Design review of a minibinder against a cadherin-like domain

The surface covered by the binder lay mainly across beta strands of the target, with neighbouring loops and a little helix at its margins. It presented a mixture of polar, charged and nonpolar side chains. The target was a cadherin-like domain-containing protein from Candidatus Dactylopiibacterium carminicum, and the sequence used may represent a single domain of it.

Target sequence: MPRAVGQLNNPPVAVADVATTRINTAVFIDALANDTDKEGDPLSFRNVTIADEKQGEVAQDYMDDKFVIKYTPAPGFTGTAIIHYVVADARGDTDSSYVTVTVTP

Starting minibinder, 76 residues: MSEEEIKKEAEKILKEKAKEMGLKPGESKVVEITVDGQEFKAIISLVNRNGKPKYYQVLLIKPSGTILETYKFEAD

Predicted complex (target, then binder):
């Protein structure tokens, strides 16, 4: 049996990110920039989630030929927000990681 | 309870929850658990590798909103 088992695949590798924004200020996060696929296949978000909606809301967006996360802090929120994401390649293999966002006054 | 004791208790609870949730490959869901009278949020996802479900990845979040711990549990 070949090691690749009929499927030569380098699944995506997600790496945790950090970002900063100010109170009441949306930020766009290029969370896939440090994620890799050795075949050069495009990566996309399968899912983007914020665990605590009191920290704000998240959406996927597309900018400058890249999929990005748009994080919008909840009105008046300062502190740390945790955004979880799942990245996928074209074959449907996934990985997940998170972004830690510091929201300053 | 100490932070280490909370992490170990949460690990047991979250391992069981992950198996019971019926997550689809690549899916994630938020759950709440209670440990030592405190509520924690967790994000549980099922990571798919080489066409197969591979492991649950869990992010445990303190009531304060910061990460307490991460876990990986084999899916099989």
């Amino acid at each position: 049996m070949p090691r690749a088992v009929g499927q030569l695949n380098n699944p995506p590798v997600a790496v945790a990110d950090v970002a900063t924004t100010r109170i009441n200020t949306a930020v766009f996060i290029d969370a896939l920039a440090n994620d890799t696929d050795k075949e050069g296949d495009p990566l996309s978000f399968r899912n983007v989630t914020i665990a605590d909606e009191k920290q704000g809301e998240v959406a996927q967006d597309y900018m400058d030929d890249k999929f990005v996360i748009k994080y919008t802090p909840a009105p008046g929120f300062t502190g740390t927000a945790i955004i979880h994401y799942v990245v996928a390649d074209a074959r449907g293999d996934t990985d997940s990681s998170y972004v830690t966002v510091t929201v300053t006054p | 309870m100490s932070e280490e004791e909370i992490k170990k208790e949460a690990e047991k609870i979250l391992k069981e929850k992950a198996k019971e949730m019926g997550l689809k490959p690549g899916e994630s869901k938020v759950v709440e658990i209670t440990v030592d009278g405190q509520e924690f949020k967790a994000i549980i996802s099922l990571v798919n590798r080489n066409g197969k479900p591979k492991y649950y990845q869990v992010l445990l979040i303190k009531p304060s909103g910061t990460i307490l711990e991460t876990y990986k549990f084999e899916a099989d």

All structures and changes in binding described here were computed, and none was measured in the lab. A script chose the mutations and applied each set to the parent, meaning the best design at that point. The first parent was the starting design, which could not be placed reliably on the target, so its residues had no assignable contacts.

Trial 1 made P25Y+N50L+I67M at three binder loop positions with no known partners on the target. The variant was predicted to bind less tightly than the parent. Its placement was also uncertain, so no contact explained the loss, and the mutations were dropped.

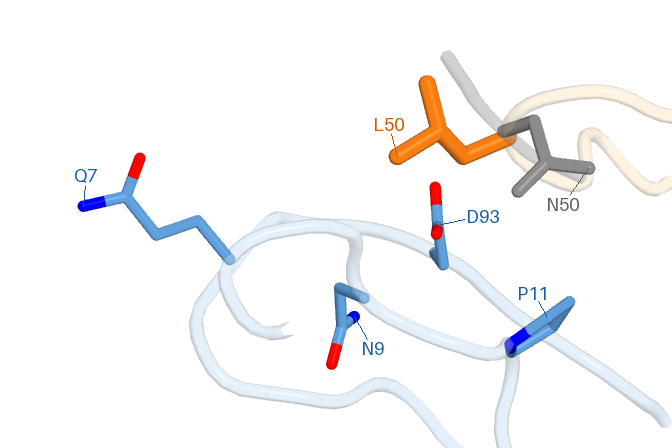
Binder mutation N50L, with the old side chain in gray, the new one in orange, and target Gln7, Asn9, Pro11 and Asp93 in blue. These views use one predicted model apiece and draw its polar contacts as dashes; a bond that most other predictions lack is treated as absent in the text.

Trial 2, F40Y+N50R+I67P, changed a phenylalanine in the binder's second strand and two loop residues. Relative to the parent, it gave a roughly equivalent binder in the prediction and was not kept. This variant did have a definite position. Binder Arg50 lay against target Arg91 and hydrogen-bonded to its backbone, while its own backbone bonded to target Asp93. Binder Pro67 rested on target Ile82 and Tyr98, and binder Tyr40 found no consistent partner. Repulsion between the neighbouring arginines may have offset some of the benefit.

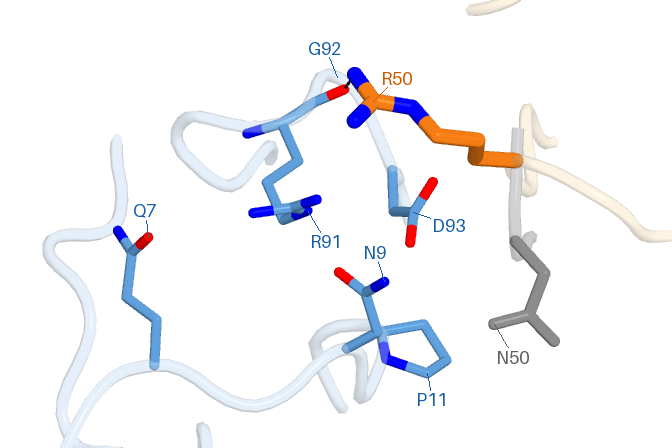
Binder mutation N50R with target Pro11, Arg91, Gly92 and Asp93.

Trial 3, I43L+N48R+N50R, altered an isoleucine in the binder's second strand and two asparagines in the following loop. Given these mutations, the binder was expected to bind the target worse. It had no dependable docking position, so the effect of the added positive charge could not be traced.

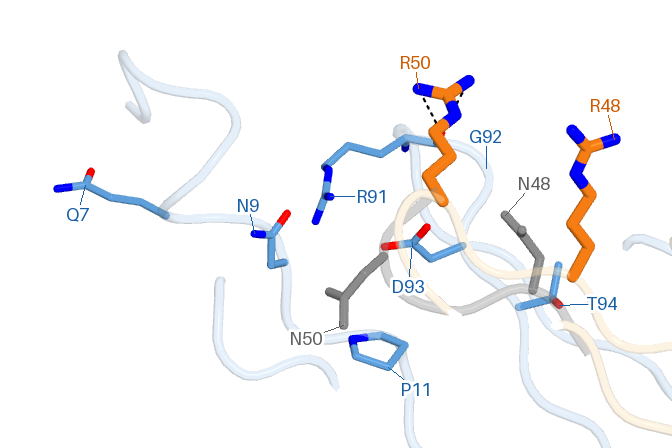
Binder mutations N48R and N50R with target Arg91, Gly92, Asp93 and Thr94.

Trial 4, N50K+Q57E+L59F, replaced binder Asn50 along with a glutamine and a leucine in the third strand. The change hurt predicted binding. The complex remained poorly defined, leaving it unclear whether the new charges or the bulkier ring mattered more.

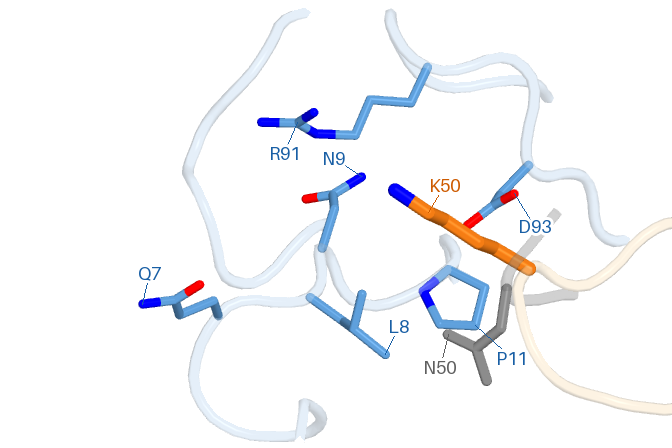
Binder mutation N50K with target Leu8, Pro11, Arg91 and Asp93.

Trial 5, V30L+N50M+L59V, resized aliphatic residues in the binder's first and third strands and replaced its polar Asn50 with methionine. Put simply, the modelled binder stuck to the target less tightly. No reliable interface emerged to suggest why.

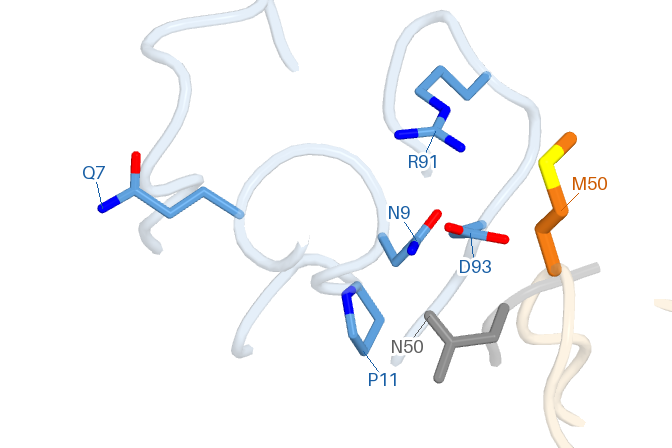
Binder mutation N50M with target Asn9, Pro11, Arg91 and Asp93.

Trial 6, I43Q+S45N+Y55R, put amides in place of Ile43 and Ser45 in the binder's second strand and arginine in place of its third-strand Tyr55. The computed outcome was a less stable complex. Losing nonpolar and aromatic surface could have contributed, but the placement was too uncertain to confirm that.

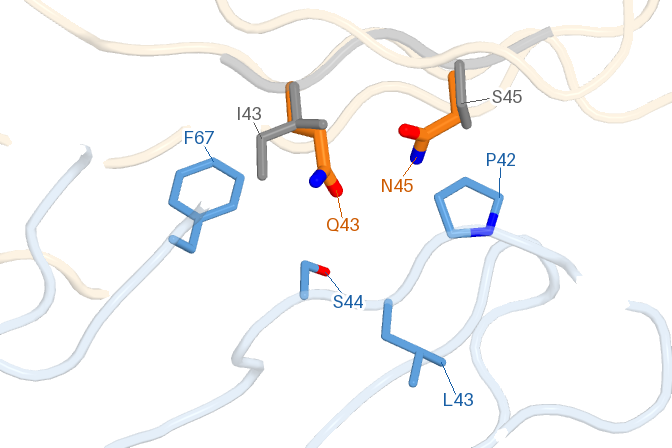
Binder mutations I43Q and S45N with target Pro42, Leu43, Ser44 and Phe67, the old binder superimposed on the new pose.

Trial 7, P25G+I43R, removed a loop proline from the binder and exchanged its Ile43 for a long, positive side chain. The predicted complex held together less tightly than the parent's. Glycine generally makes a loop more flexible, though without a trustworthy binding arrangement the cause stayed open.

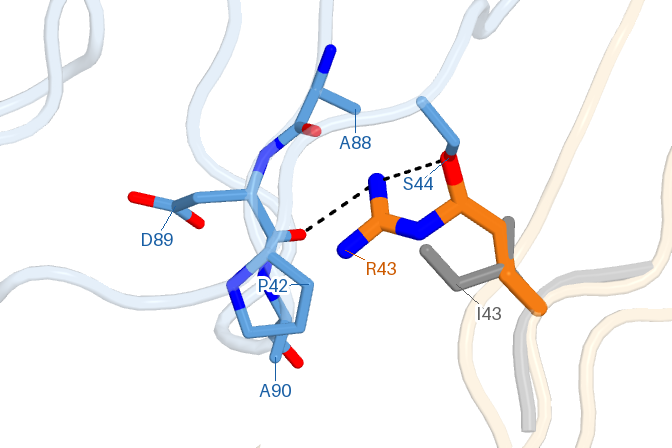
Binder mutation I43R with target Pro42, Ser44 and Asp89, the old binder superimposed on the new pose.

Trial 8, P25V+I43M+N50Y, changed the same binder proline and isoleucine together with Asn50, using only uncharged replacements. Relative to the parent, it made a poorer binder in the prediction. There were again no dependable contacts to account for the result.

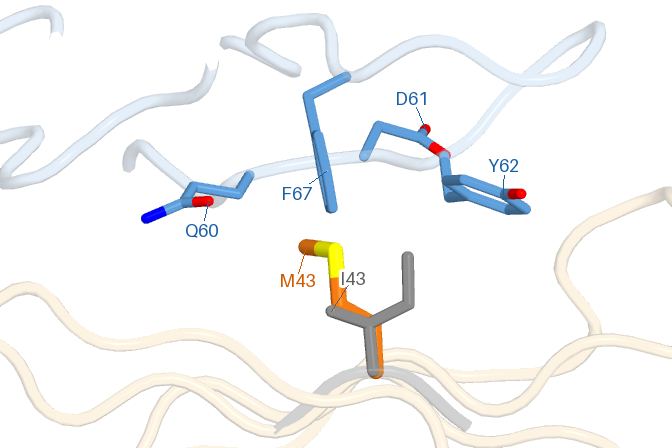
Binder mutation I43M with target Gln60, Asp61, Tyr62 and Phe67, the old binder overlaid on the new pose.

Trial 9, I43D+R49Y+T70N, replaced the binder's Ile43, its loop residue Arg49 and its fourth-strand Thr70, making it more negative overall. With these mutations it was expected to bind worse. Aspartate is generally a poor strand former, which offered one possible reason, but the interface itself was unresolved.

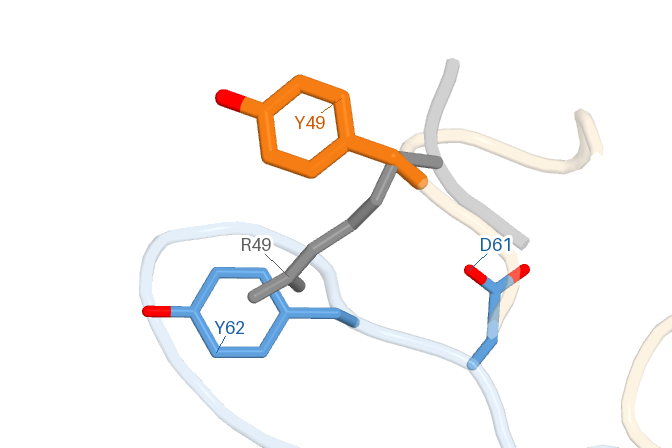
Binder mutation R49Y with target Asp61 and Tyr62, the old binder overlaid on the new pose.

Trial 10, I43L+S45Q+G65I, revisited binder Ile43 and Ser45 and put a branched side chain at a loop glycine. The change was computed to hurt binding. The variant's position on the target was too doubtful to reveal a cause.

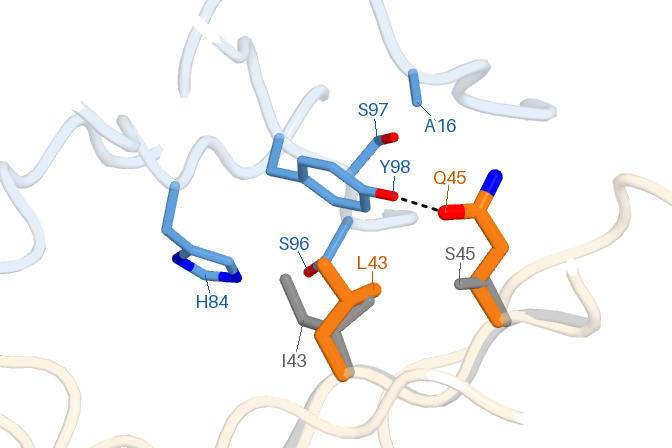
Binder mutations I43L and S45Q with target His84, Ser96 and Tyr98, the old binder superimposed on the new pose.

Trial 11, K41E+I43E+L59E, turned a lysine and two nonpolar residues of the binder's second and third strands into glutamates. In short, the binder was predicted to stick less tightly. No settled interface appeared, although a cluster of negative charges would plausibly be a poor match for a target already rich in acidic residues.

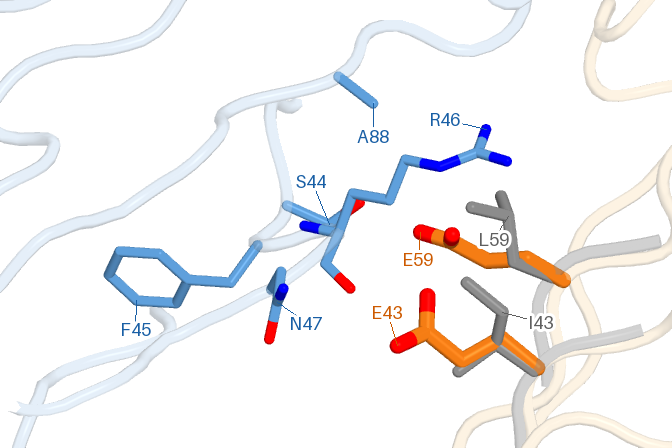
Binder mutations I43E and L59E with target Ser44, Phe45, Arg46 and Asn47, the old binder overlaid on the new pose.

Trial 12, L59V+I61V, shortened two aliphatic residues in the binder's third strand. The predicted outcome was a complex of about unchanged stability, and the starting design remained the parent. The variant could be placed, with binder Val61 against target Ile82 and binder Val59 just grazing target His84 and Tyr98. The small valines may have covered too little of this patch to give an advantage.

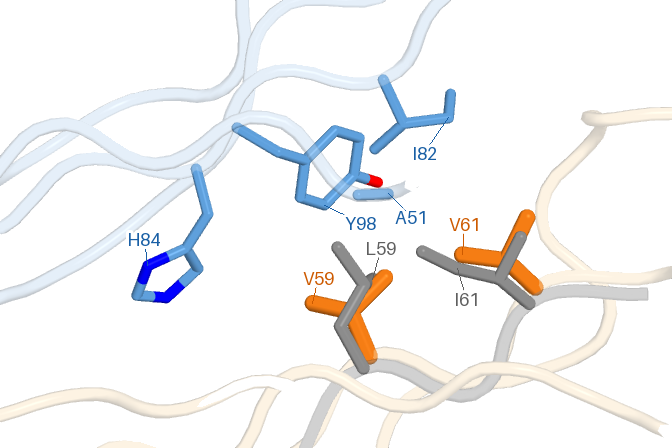
Binder mutations L59V and I61V with target Ala51, Ile82, His84 and Tyr98.

Trial 13, S28A+V47Q, replaced a serine in the binder's first strand and a valine in its second, neither with established contacts. The variant was predicted to bind far more tightly than the parent, and both mutations were carried forward.

Binder Gln47 lay along target Thr94 and Asp95, hydrogen-bonding to the side chains of target Thr94 and Ser96 and to the backbone of Asp95. Binder Ala28 made only glancing contact with target Asn47, His84 and Val86. Glutamine probably suited this polar stretch because it reaches farther than valine and can both donate and accept hydrogen bonds. The small alanine may also have helped the surfaces meet, and the trial did not separate the two effects.

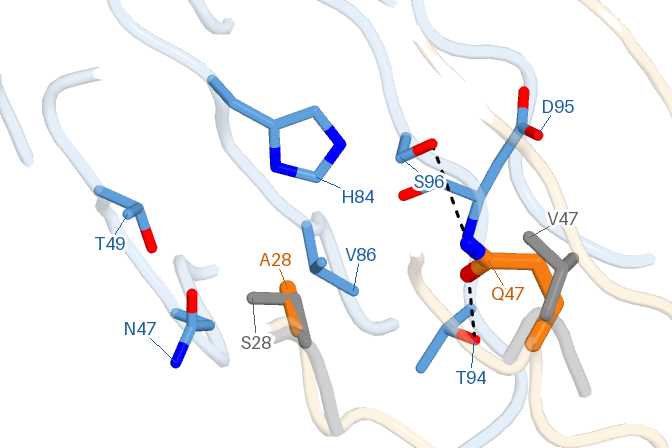
Binder mutations S28A and V47Q with target Asn47, His84, Val86, Thr94, Asp95 and Ser96.

Trial 14 made R49K+I61V. In the parent, the binder's loop residue Arg49 leaned on target Pro11, and its Ile61 sat against target Ile82. Relative to that parent, the variant was a poorer predicted binder and was set aside. Binder Lys49 and Val61 kept the same partners, and the backbone of binder Gly51 gained a hydrogen bond to target Asp93. The contacts therefore did not explain the loss, though the smaller side chains may have fitted less snugly.

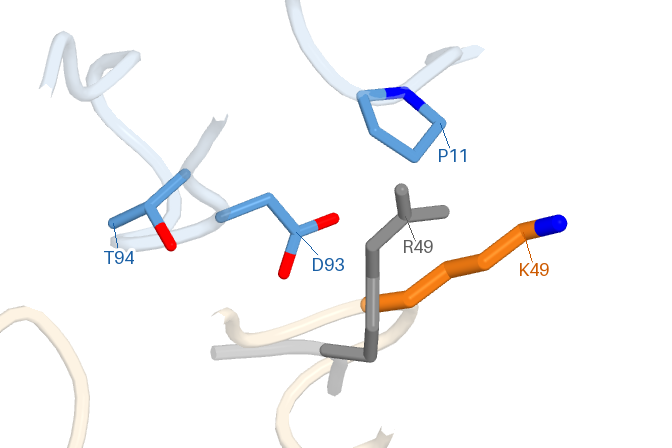
Binder mutation R49K with target Pro11, Asp93 and Thr94.

Trial 15 made I44L+N48R+N50R. Binder Ile44, in the second strand, had no lasting contact with the target. In the loop, binder Asn48 hydrogen-bonded to the backbone of target Gly92 and used its own backbone to bond with target Thr94. Binder Asn50 bonded to target Asp93 and to the backbone of target Arg91. Given these mutations, the binder was expected to bind better, and it became the parent.

Binder Arg48 preserved the backbone bonds to target Thr94, lay over target Gly92, bonded to the backbone of target Arg91 and formed a salt bridge with target Asp93. Binder Arg50 kept a backbone bond to that aspartate but sat against the like-charged target Arg91, while binder Leu44 stayed out of contact. The salt bridge was a plausible, though not isolated, source of the gain. Both arginines had also appeared in the unfavorable trial 3, so their value may have depended on the accompanying mutations or on an already well-seated binder.

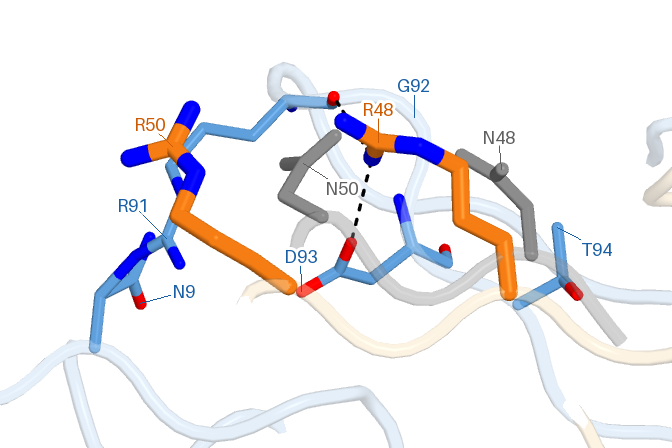
Binder mutations N48R and N50R with target Asn9, Arg91, Gly92, Asp93 and Thr94.

Trial 16 made K24E+G65N+K72R. The binder's Lys24, in a loop, and Lys72, in the fourth strand, had no regular partners, and its loop residue Gly65 only brushed target Gln55, Thr80 and Ile82. The change helped predicted binding, and all three mutations were kept.

Binder Asn65 hydrogen-bonded to target Gln55 and to the backbone of target Thr80, and binder Arg72 formed a salt bridge with target Asp95. Binder Glu24 made no consistent contact, and binder Ile67 lost its packing against target Ile82. Either new polar interaction could have supplied the gain. Because lysine is also positive, any advantage at binder position 72 probably came from arginine's reach and its ability to pair with a carboxylate.

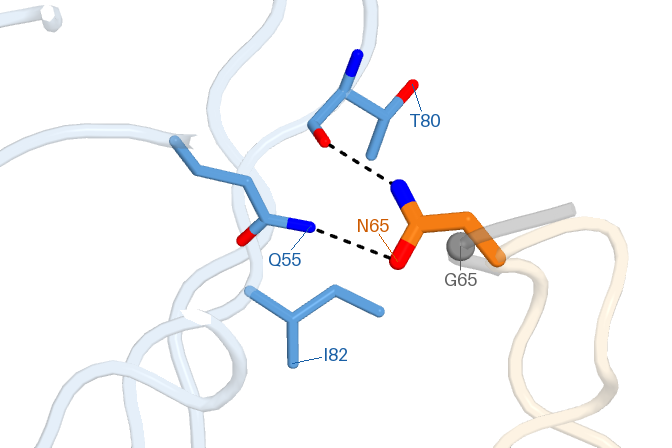
Binder mutation G65N with target Gln55, Thr80 and Ile82.

Trial 17 made Q47T+R48E+I67F. Binder Gln47 had been bonding along target Thr94 to Ser96, binder Arg48 had engaged target Arg91 to Thr94, and binder Ile67 had rested on target Tyr98. Put simply, the modelled binder stuck far less tightly, and the parent stood.

Binder Thr47 only skimmed target Thr94 and Asp95. Binder Glu48 retained the backbone bonds to target Thr94 but lost the other contacts, including the salt bridge to target Asp93. Binder Phe67 had no stable partner, although binder Leu68 now met target Ile82 and Tyr98, and binder Arg50 met target Arg91. Threonine was probably too short to replace glutamine, and glutamate likely faced repulsion from the aspartate, but the share of each mutation was unknown.

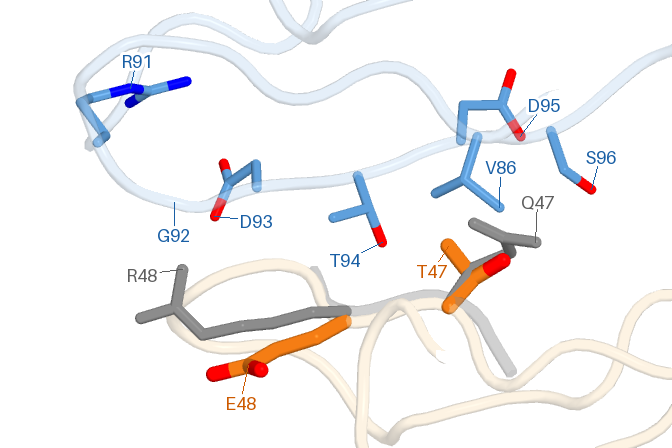
Binder mutations Q47T and R48E with target Arg91, Asp93, Thr94, Asp95 and Ser96.

Trial 18, Q47V+N65G, restored two starting residues. It removed binder Gln47, which bonded to target Thr94, Asp95 and Ser96, and binder Asn65, which bonded to target Gln55 and Thr80. The computed outcome was a greatly destabilized complex, and the reversions were dropped.

Binder Val47 and Gly65 made only faint contact with those regions. Binder Gln57 also lost its hydrogen bond to target Asp95, and binder Arg72 lost its salt bridge to the same residue. New packing by binder Gln57, Thr66 and Ile67, against target Ser96, Thr80 and Ile82 respectively, did not compensate. This suggested that one or both amides helped hold the binder where its other polar groups could reach their partners.

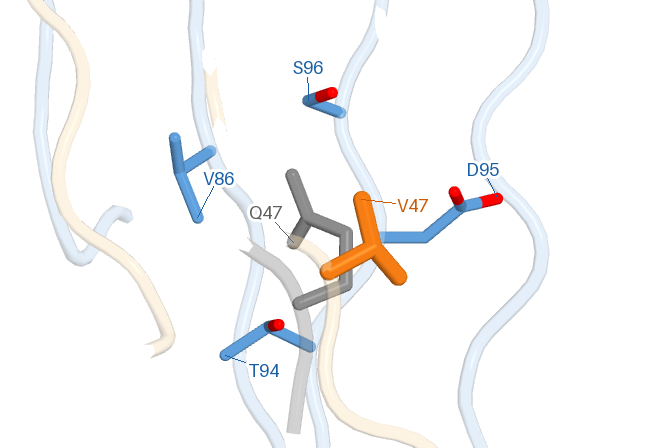
Binder mutation Q47V with target Val86, Thr94, Asp95 and Ser96.

Trial 19 made A28L+R49I+L59W. Binder Ala28 had lightly met target Asn47, His84 and Val86, binder Arg49 had lain against target Pro11, and binder Leu59 against target Tyr98. The variant was predicted to bind far less tightly than the parent and was not kept. It could no longer be positioned reliably. Crowding by the larger leucine or tryptophan was a reasonable guess, but there were no contacts to test it against.

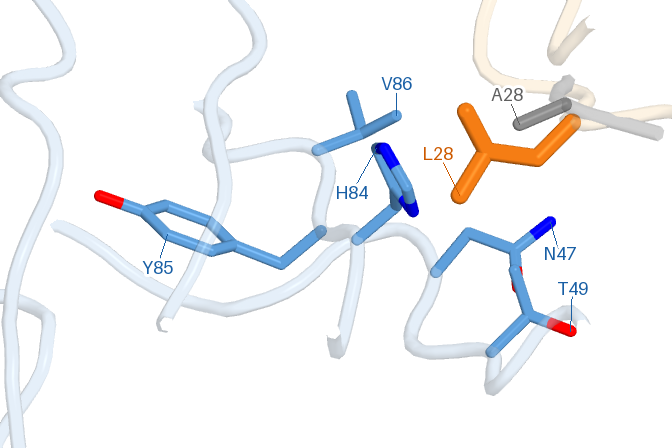
Binder mutation A28L with target Asn47, Thr49, His84 and Val86.

The best design overall came from trial 16 and carried K24E+S28A+I44L+V47Q+N48R+N50R+G65N+K72R. It was predicted to bind far better than the starting design, through a confidently modelled interface.

Final sequence: MSEEEIKKEAEKILKEKAKEMGLEPGEAKVVEITVDGQEFKAILSLQRRRGKPKYYQVLLIKPSNTILETYRFEAD

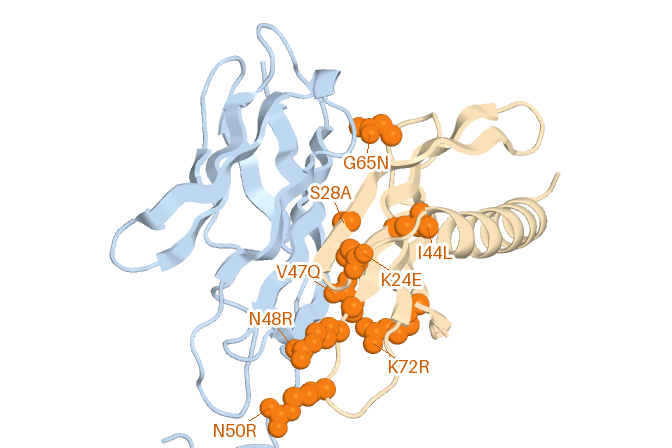
The whole final complex, with the target in pale blue, the binder in pale orange and the side chains that differ from the start as orange spheres.

The predictions favored a binder that met the target stretch from Arg91 to Ser96 with hydrogen bonds and well-placed positive charge. Glutamine at binder position 47 had the strongest support, since it arrived with a large predicted gain and both variants that removed it suffered large losses. Binder Arg48 and Arg72 paired with target Asp93 and Asp95, while the binder backbone at positions 48 and 50 bonded to target Thr94 and Asp93. The polar side chains of binder Ser45, Tyr55 and Gln57 completed the network around target Asp95 and Ser96. Farther along the interface, an asparagine at binder position 65 reached target Gln55 and Thr80.

Beside this polar region, the predictions favored medium-sized aliphatic side chains, with binder Ile43 on target Ala51 and His84, binder Leu59 and Ile67 on target Tyr98, and binder Ile61 on target Ile82. The preferred binder also had a small alanine at position 28 and kept Arg49 against target Pro11. The binder changes to avoid were short branched residues at 47, an acid at 48, added bulk at 28 and 59, and replacement of Ile43, which accompanied a predicted loss every time it was tried. Every trial combined mutations, so these preferences remained inferences about individual positions.